Client: The target is a DUF3168 domain-containing protein from Methylosinus.

Target sequence: MSPFEALRNAIIAALQGNADIAAIVEAKIYDEIPRDARGDPSDAIAPYIYLGVLEWRRAEIGCHRSYDVSLAIHAVSTGFGRADIWRLHDAIVPALDLAELTLAGGHAATPLRCTAGGDTPALAAPKEVTVLLQTLLSDANP

Starting binder: SKNFAVAAKLFGKFQKEGMTVSESKKYIREVAKADPSLDVDELLDDFDYMVNFFGEESLIKND

The two are predicted to dock like this:
Amino acid sequence: MSPFEALRNAIIAALQGNADIAAIVEAKIYDEIPRDARGDPSDAIAPYIYLGVLEWRRAEIGCHRSYDVSLAIHAVSTGFGRADIWRLHDAIVPALDLAELTLAGGHAATPLRCTAGGDTPALAAPKEVTVLLQTLLSDANP
Amino acid sequence: SKNFAVAAKLFGKFQKEGMTVSESKKYIREVAKADPSLDVDELLDDFDYMVNFFGEESLIKND
């Protein structure tokens, strides 16, 4: 398993294991934005969380094959106003900030760091909030 | 590999306990002394990189 896939899976598991998040989105935590049969984001299943872009740069840490990794977490709601997405944000940040993940395949990451967050411009629904994560990731099997 | 995973786990411990750099390095040396499979110099280098990478937000204090 790729270290990047292992990281994404561990983040999903950490979100799934959080009771405050589950109280809002139940099990609706996805690796990519869910879409309906027309290819549009699935508003009908809101609120939900999905993982966004993962970007990496090589990190020169000794002899390790390691990466500076950033990843976006998105939370979506169709509720009136912005209160619902900020409630989701406030559940996500404590669940992930400084979280120590166990990665499949023997890969390892430093504790996650929540580095930034923000909502989208106030246009048509649905509303969305983003939390940006950062970590150092090492490939156990390069 | 193993050294990175140990360094990352120790880094997390030091953050939570509010340790200084000096306290953290002392603990790293004790861990490496207890486990001959670990390379103390590599662990210290990994730790230094992690502190620098996170900067002031490492939560590990300079002394």
């Amino acid at each position: 398993m790729s270290p990047f896939e292992a990281l994404r899976n561990a983040i999903i598991a950490a979100l799934q294991g959080n009771a405050d998040i589950a109280a809002i989105v139940e099990a609706k935590i996805y690796d990519e934005i869910p879409r309906d049969a027309r290819g549009d984001p699935s508003d009908a299943i809101a609120p939900y969380i999905y993982l966004g872009v993962l970007e990496w740069r090589r990190a020169e840490i000794g002899c390790h094959r390691s990466y500076d990794v950033s990843l976006a977490i998105h939370a979506v709601s169709t509720g009136f106003g912005r209160a619902d997405i900020w409630r989701l944000h406030d559940a996500i940040v404590p669940a992930l900030d400084l979280a120590e993940l166990t990665l499949a395949g023997g890969h390892a990451a430093t504790p996650l760091r929540c580095t930034a967050g923000g909502d989208t411009p106030a246009l048509a629904a649905p509303k969305e909030v983003t939390v940006l994560l950062q970590t150092l990731l090492s490939d156990a099997n390069p | 590999s193993k050294n990175f995973a140990v360094a990352a786990k120790l880094f997390g411990k030091f953050q939570k306990e509010g340790m200084t750099v000096s306290e953290s390095k002392k603990y790293i040396r004790e861990v490496a002394k207890a486990d001959p499979s670990l390379d103390v110099d590599e662990l210290l280098d990994d730790f230094d990189y992690m502190v620098n990478f996170f900067g002031e937000e490492s939560l590990i204090k300079n002394d």

Consultant: Every structure and binding outcome here is a computed prediction, not a measurement.

Client: The first design makes the change K13F in the binder's helix 1, where the lysine only grazes target E100. What happens?

Consultant: It is expected to hurt, so the starting binder remains the reference, the best design so far and the base for the next. The phenylalanine also just grazes E100. Contacts explain little here, though a positive charge may suit that acidic neighbor better.

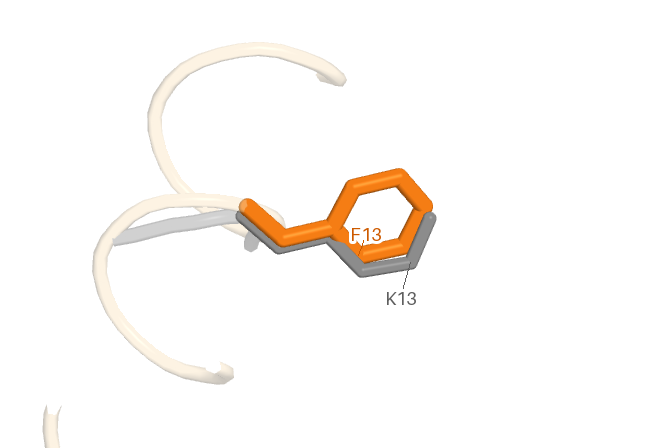
K13F, with the old side chain gray and the new one orange; target residues, blue in close-ups, are too distant to appear. Here and below, any dashes link polar atoms that lie close in one sampled model; the text counts only contacts that most of the models share.

Client: What about F4L, Y49K and F54W together? In helix 1, F4 rests against target H64, A108, L136, L137 and S138. In helix 3, Y49 meets target A59, E60, I61 and L136, while F54 meets target T110 and R113.

Consultant: This design is far less likely to bind, by the model. It has no reliable placement on the target. Losing aromatic packing around L136 could be responsible, but no single change can be blamed.

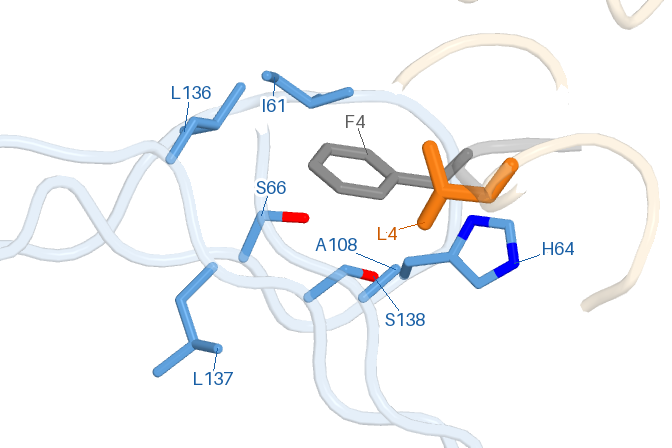
F4L, with target residues including H64, A108 and L136 to S138.

Client: And E42H in helix 3? The glutamate lies against target H64 and hydrogen-bonds to it.

Consultant: Predicted affinity decreases sharply. The new histidine merely brushes target C63, and binder D46 also loses its hydrogen bond to H64, although binder F4 gains target I61. The target histidine seems to favor acidic partners.

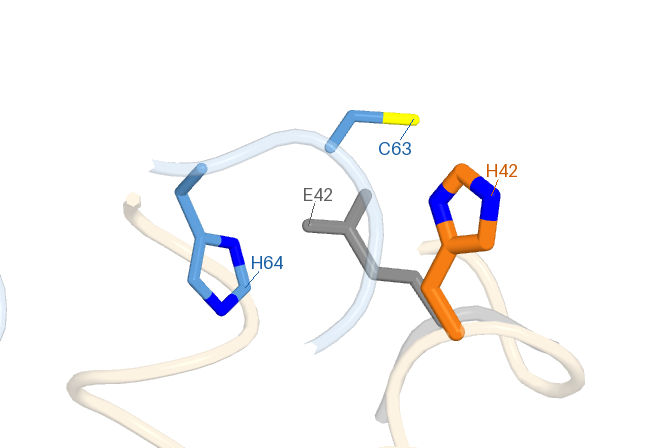
E42H beside target C63 and H64.

Client: F53W enlarges a helix 3 ring that touches D68, Q134 and L136 on the target's strands. How does it fare?

Consultant: It is superior by the score and becomes the reference. Tryptophan keeps those partners, adds target R113 and T135, and hydrogen-bonds to D68, with a backbone hydrogen bond to R113 as well. The gain probably reflects its broader ring and its NH donor, which phenylalanine lacks.

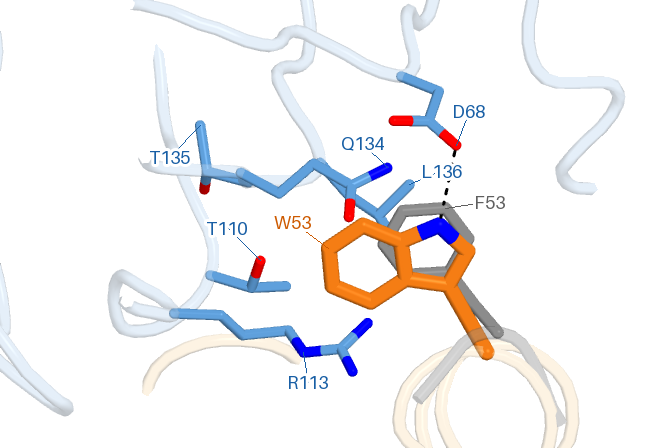
F53W among target D68, T110, R113 and Q134 to L136.

Client: In the loop after helix 3, binder E57 forms a salt bridge with target R113. What does E57H do?

Consultant: Predicted affinity decreases. A backbone hydrogen bond to R113 replaces the salt bridge, and binder W53 loses its packing and backbone bond with that arginine. A looser hold on R113 is the likely cost.

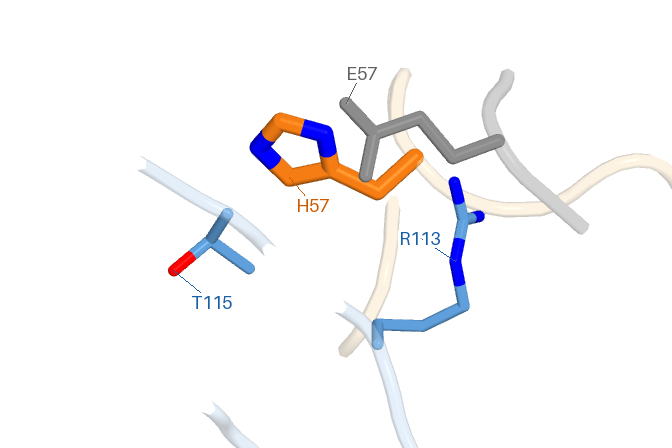
E57H near target R113 and T115.

Client: Suppose E42R replaces the glutamate that hydrogen-bonds to target H64?

Consultant: That is expected to hurt badly. Arginine lies against target C63 and H64 without the hydrogen bond, and binder W53 loses its contacts with target R113. Simply touching H64 appears to be no substitute for offering it a carboxylate.

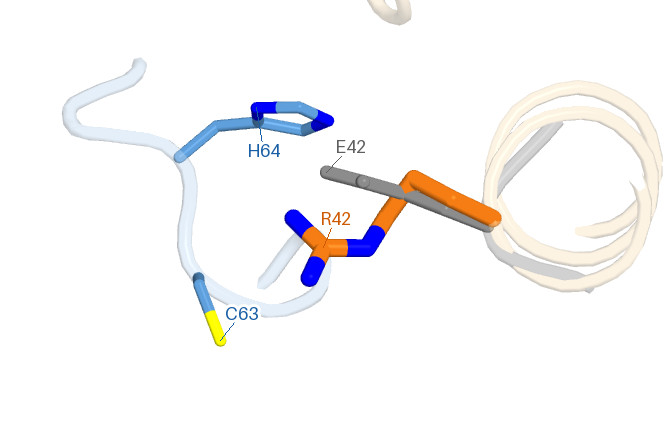
E42R beside target C63 and H64.

Client: How about F11K? This helix 1 phenylalanine hardly reaches target P111.

Consultant: The design is far inferior by the score. Lysine finds no stable partner, and binder W53 loses its backbone bond to target R113. Direct contact hardly explains so large a drop; the ring may support the binder's own fold.

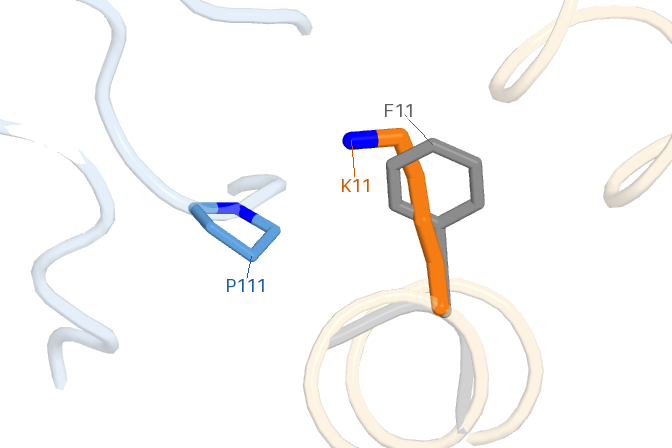
F11K near target P111.

Client: Next come K16R, M50F and E57H together. K16 in helix 1 forms a salt bridge with target E100, M50 in helix 3 touches target T110, and E57 pairs with target R113.

Consultant: Predicted affinity increases, and all three join W53 in the reference. R16 keeps the salt bridge and adds packing against E100, F50 spans target I61, T110 and L136, and H57 leans on R113. Binder F11, F54 and L59 also gain contact with target P111, T110 and L98, respectively. Since E57H alone was unfavorable, the benefit plausibly comes from the fuller packing at 50 or 16, but their shares cannot be separated.

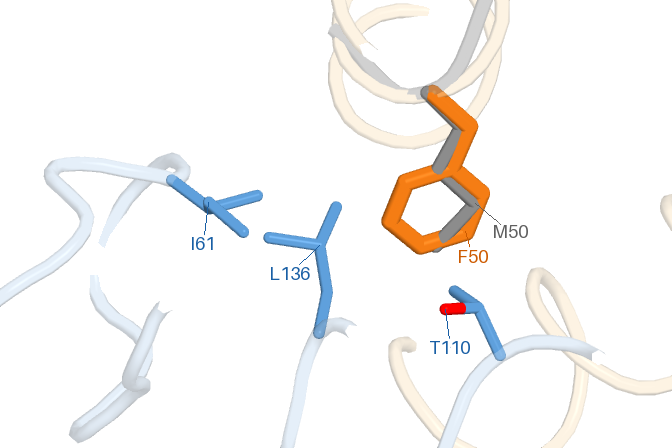
M50F among target I61, T110 and L136.

Client: What of F4T, R16L and D46Y? F4 sits on the target patch around L136, R16 pairs with target E100, and D46 in helix 3 hydrogen-bonds to target H64.

Consultant: By the model, binding becomes much less likely. T4 touches only target S138, with a hydrogen bond, L16 has no lasting contact, and Y46 lies on target I61. Other contacts shift, with binder Q15 gaining target L98 and binder W53 losing L136. The gains apparently cannot repay the combined loss of a well-seated ring and charged side chains.

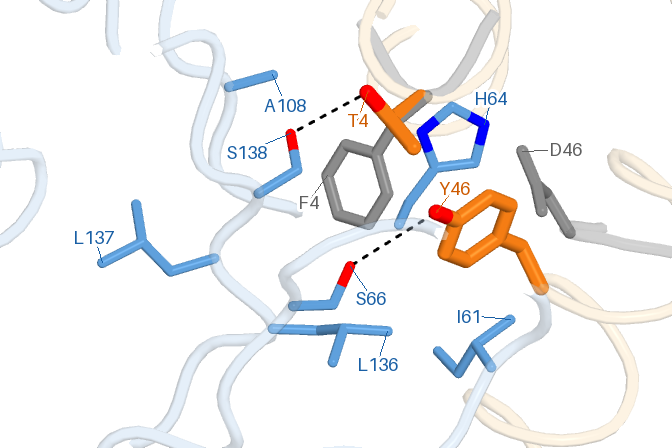
F4T and D46Y, with target residues including I61, H64 and S138.

Client: F54Y adds a hydroxyl to the ring resting on target T110 and R113. What follows?

Consultant: It is expected to help, and Y54 enters the reference. Tyrosine keeps both contacts, adds target P111, and hydrogen-bonds to T110 and the P111 backbone. Binder F4 gains T110, while binder F11 eases off P111. The hydroxyl probably satisfies polar groups on this target loop without sacrificing the ring's packing.

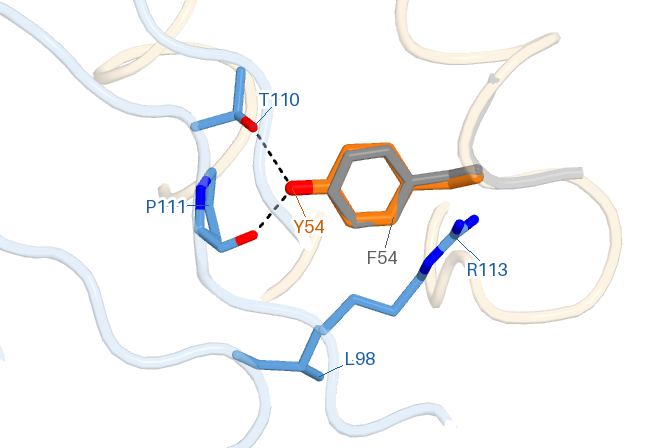
F54Y with target L98, T110, P111 and R113.

Client: With binder F11 now only skimming target P111, what does F11S do?

Consultant: Predicted affinity decreases steeply. Serine skims P111 too, but binder S1 loses its hydrogen bonds to target H64 and S138, and binder F4 loses target T110. As with lysine, this suggests that a bulky hydrophobic residue at 11 holds other binder residues in position.

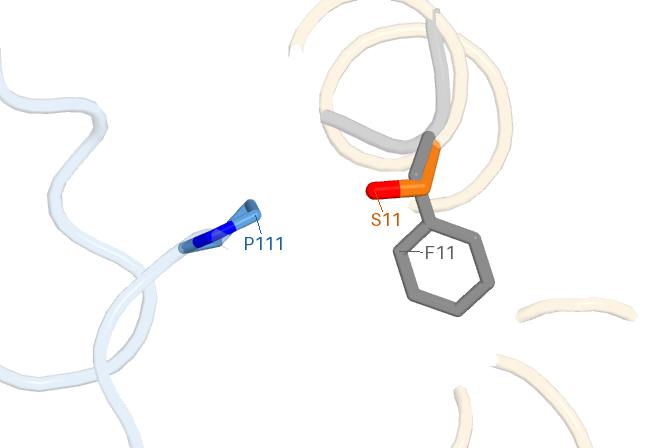
F11S near target P111.

Client: And N3S, early in helix 1, where the asparagine has only glancing contact with target H64?

Consultant: The design is about level by the score, so the reference stays. Serine is just as marginal, suggesting that this position contributes little. Binder E42 loses its hydrogen bond to H64 without evident cost, so that bond alone may not explain the importance of position 42.

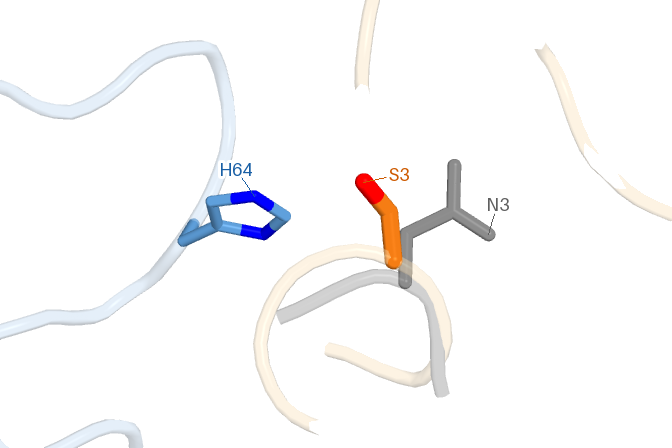
N3S near target H64.

Client: L59I alters the binder loop residue that leans on target L98. Does the isomer matter?

Consultant: It makes binding less likely, by the model. Isoleucine keeps no consistent contact with the target. Branching closer to the backbone may stop it from reaching L98 as leucine does.

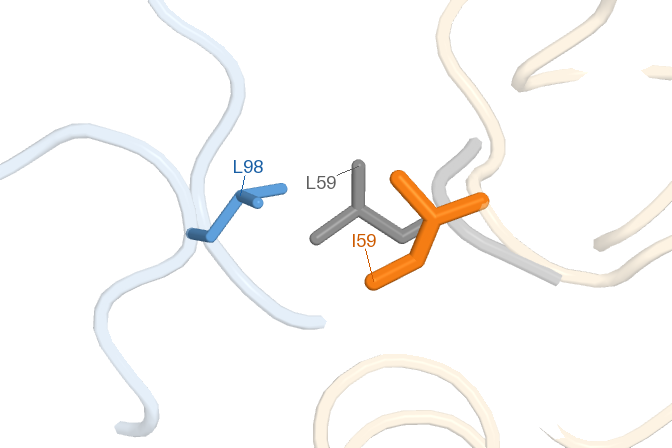
L59I near target L98.

Client: Consider F50S, W53N and Y54V in helix 3. F50 covers target I61, T110 and L136, W53 bonds to target D68 and R113, and Y54 to target T110 and P111.

Consultant: Together they are expected to hurt severely, and no dependable bound arrangement emerges. Replacing three rings with small side chains presumably removes much of the binding surface, though the individual costs are unknown.

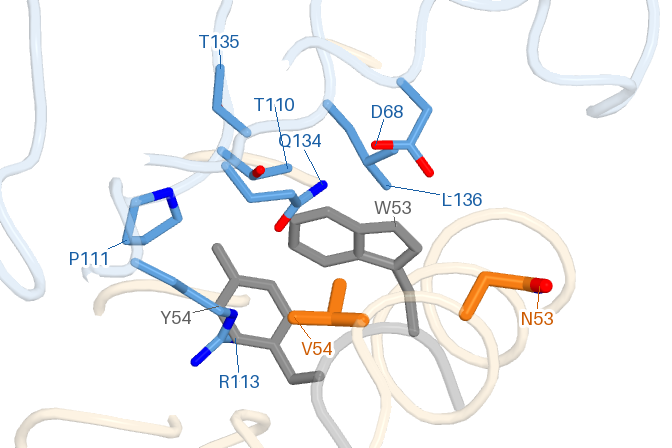
W53N and Y54V, with target residues including D68, T110, P111 and R113.

Client: What about F50K alone, at the ring between target I61, T110 and L136?

Consultant: The result is much inferior by the score. Lysine still reaches I61 and L136, but not T110. Binder Y49 gains target E60, yet binder F4 loses target H64 and T110, and binder D46 loses its bond to H64. This largely nonpolar patch probably accommodates a charge poorly.

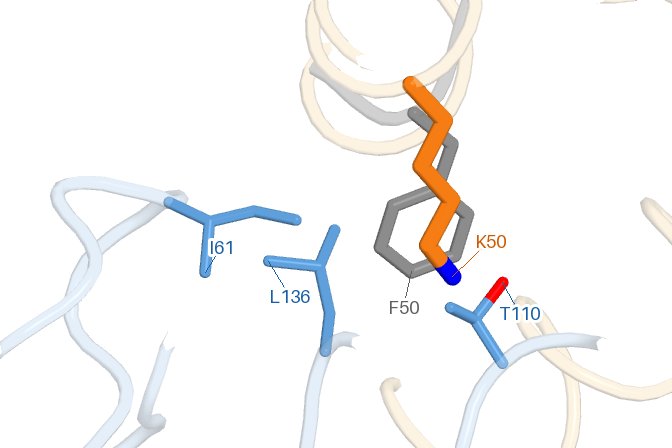
F50K among target I61, T110 and L136.

Client: How do A8Y, Y49L and W53E fare? A8 in helix 1 touches target T110, Y49 covers target I61 and L136, and W53 lies across the target's strands, bonded to D68.

Consultant: The model makes this design far less likely to bind and cannot place it with confidence. Tyrosine might crowd T110, leucine might cover less surface, and glutamate might repel D68, but none of these effects is isolated.

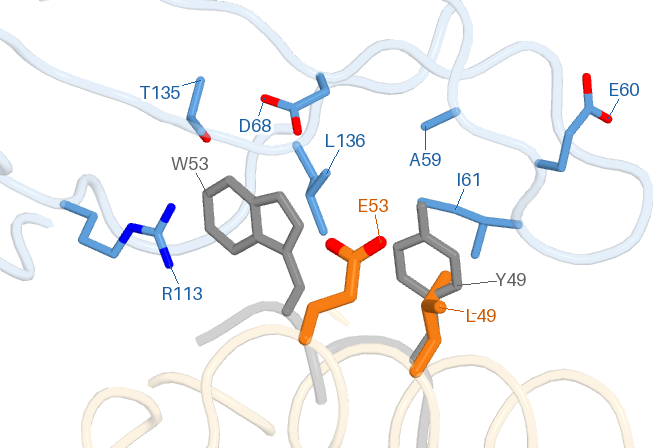
W53E and Y49L laid onto the earlier design's pose, with target residues including I61, D68, R113 and L136.

Client: E42D shortens the acid that lies against target H64 and hydrogen-bonds to it. What is the effect?

Consultant: Predicted affinity is essentially unchanged, and the reference keeps E42. Aspartate retains the hydrogen bond, although neither it nor binder D46 now packs against H64. Set beside histidine and arginine, this suggests that negative charge matters more than length here.

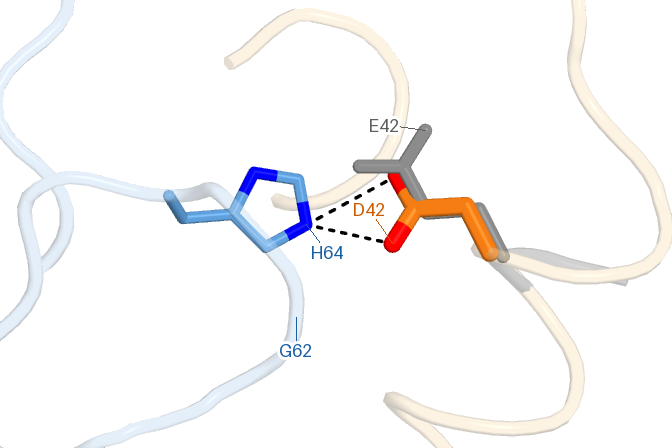
E42D beside target G62 and H64.

Client: Which design is best overall?

Consultant: The one carrying K16R, M50F, F53W, F54Y and E57H. It is far superior to the start by the score, and its interface is predicted with confidence.

Final binder: SKNFAVAAKLFGKFQREGMTVSESKKYIREVAKADPSLDVDELLDDFDYFVNWYGEHSLIKND

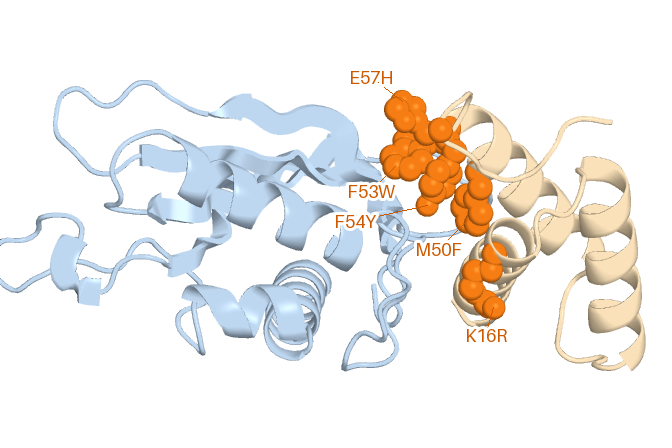
The final complex, with the target pale blue, the binder pale orange and side chains that differ from the start as orange spheres.

Client: So what does this target want from a binder?

Consultant: The predictions favor an aromatic face. Binder F4, Y49 and F50 gather around target L136, reaching I61 and T110 between them. Beside them, rings that can also hydrogen-bond do better than phenylalanine: tryptophan at 53 for target D68, and tyrosine at 54 for target T110 and the P111 backbone.

Around that face, they favor an acid at binder position 42 facing target H64, leucine at 59 for target L98, and phenylalanine at 11, probably as internal support. The best design also has D46 facing target H64 and a positive residue at 16 facing target E100, though neither position is changed alone.

The changes to avoid are lysine at 50, polar residues at 11, histidine or arginine at 42, phenylalanine at 13, isoleucine at 59, and combinations that strip rings from the interface. Histidine at 57 is unfavorable by itself, so its presence in the best design is no evidence that the target prefers it.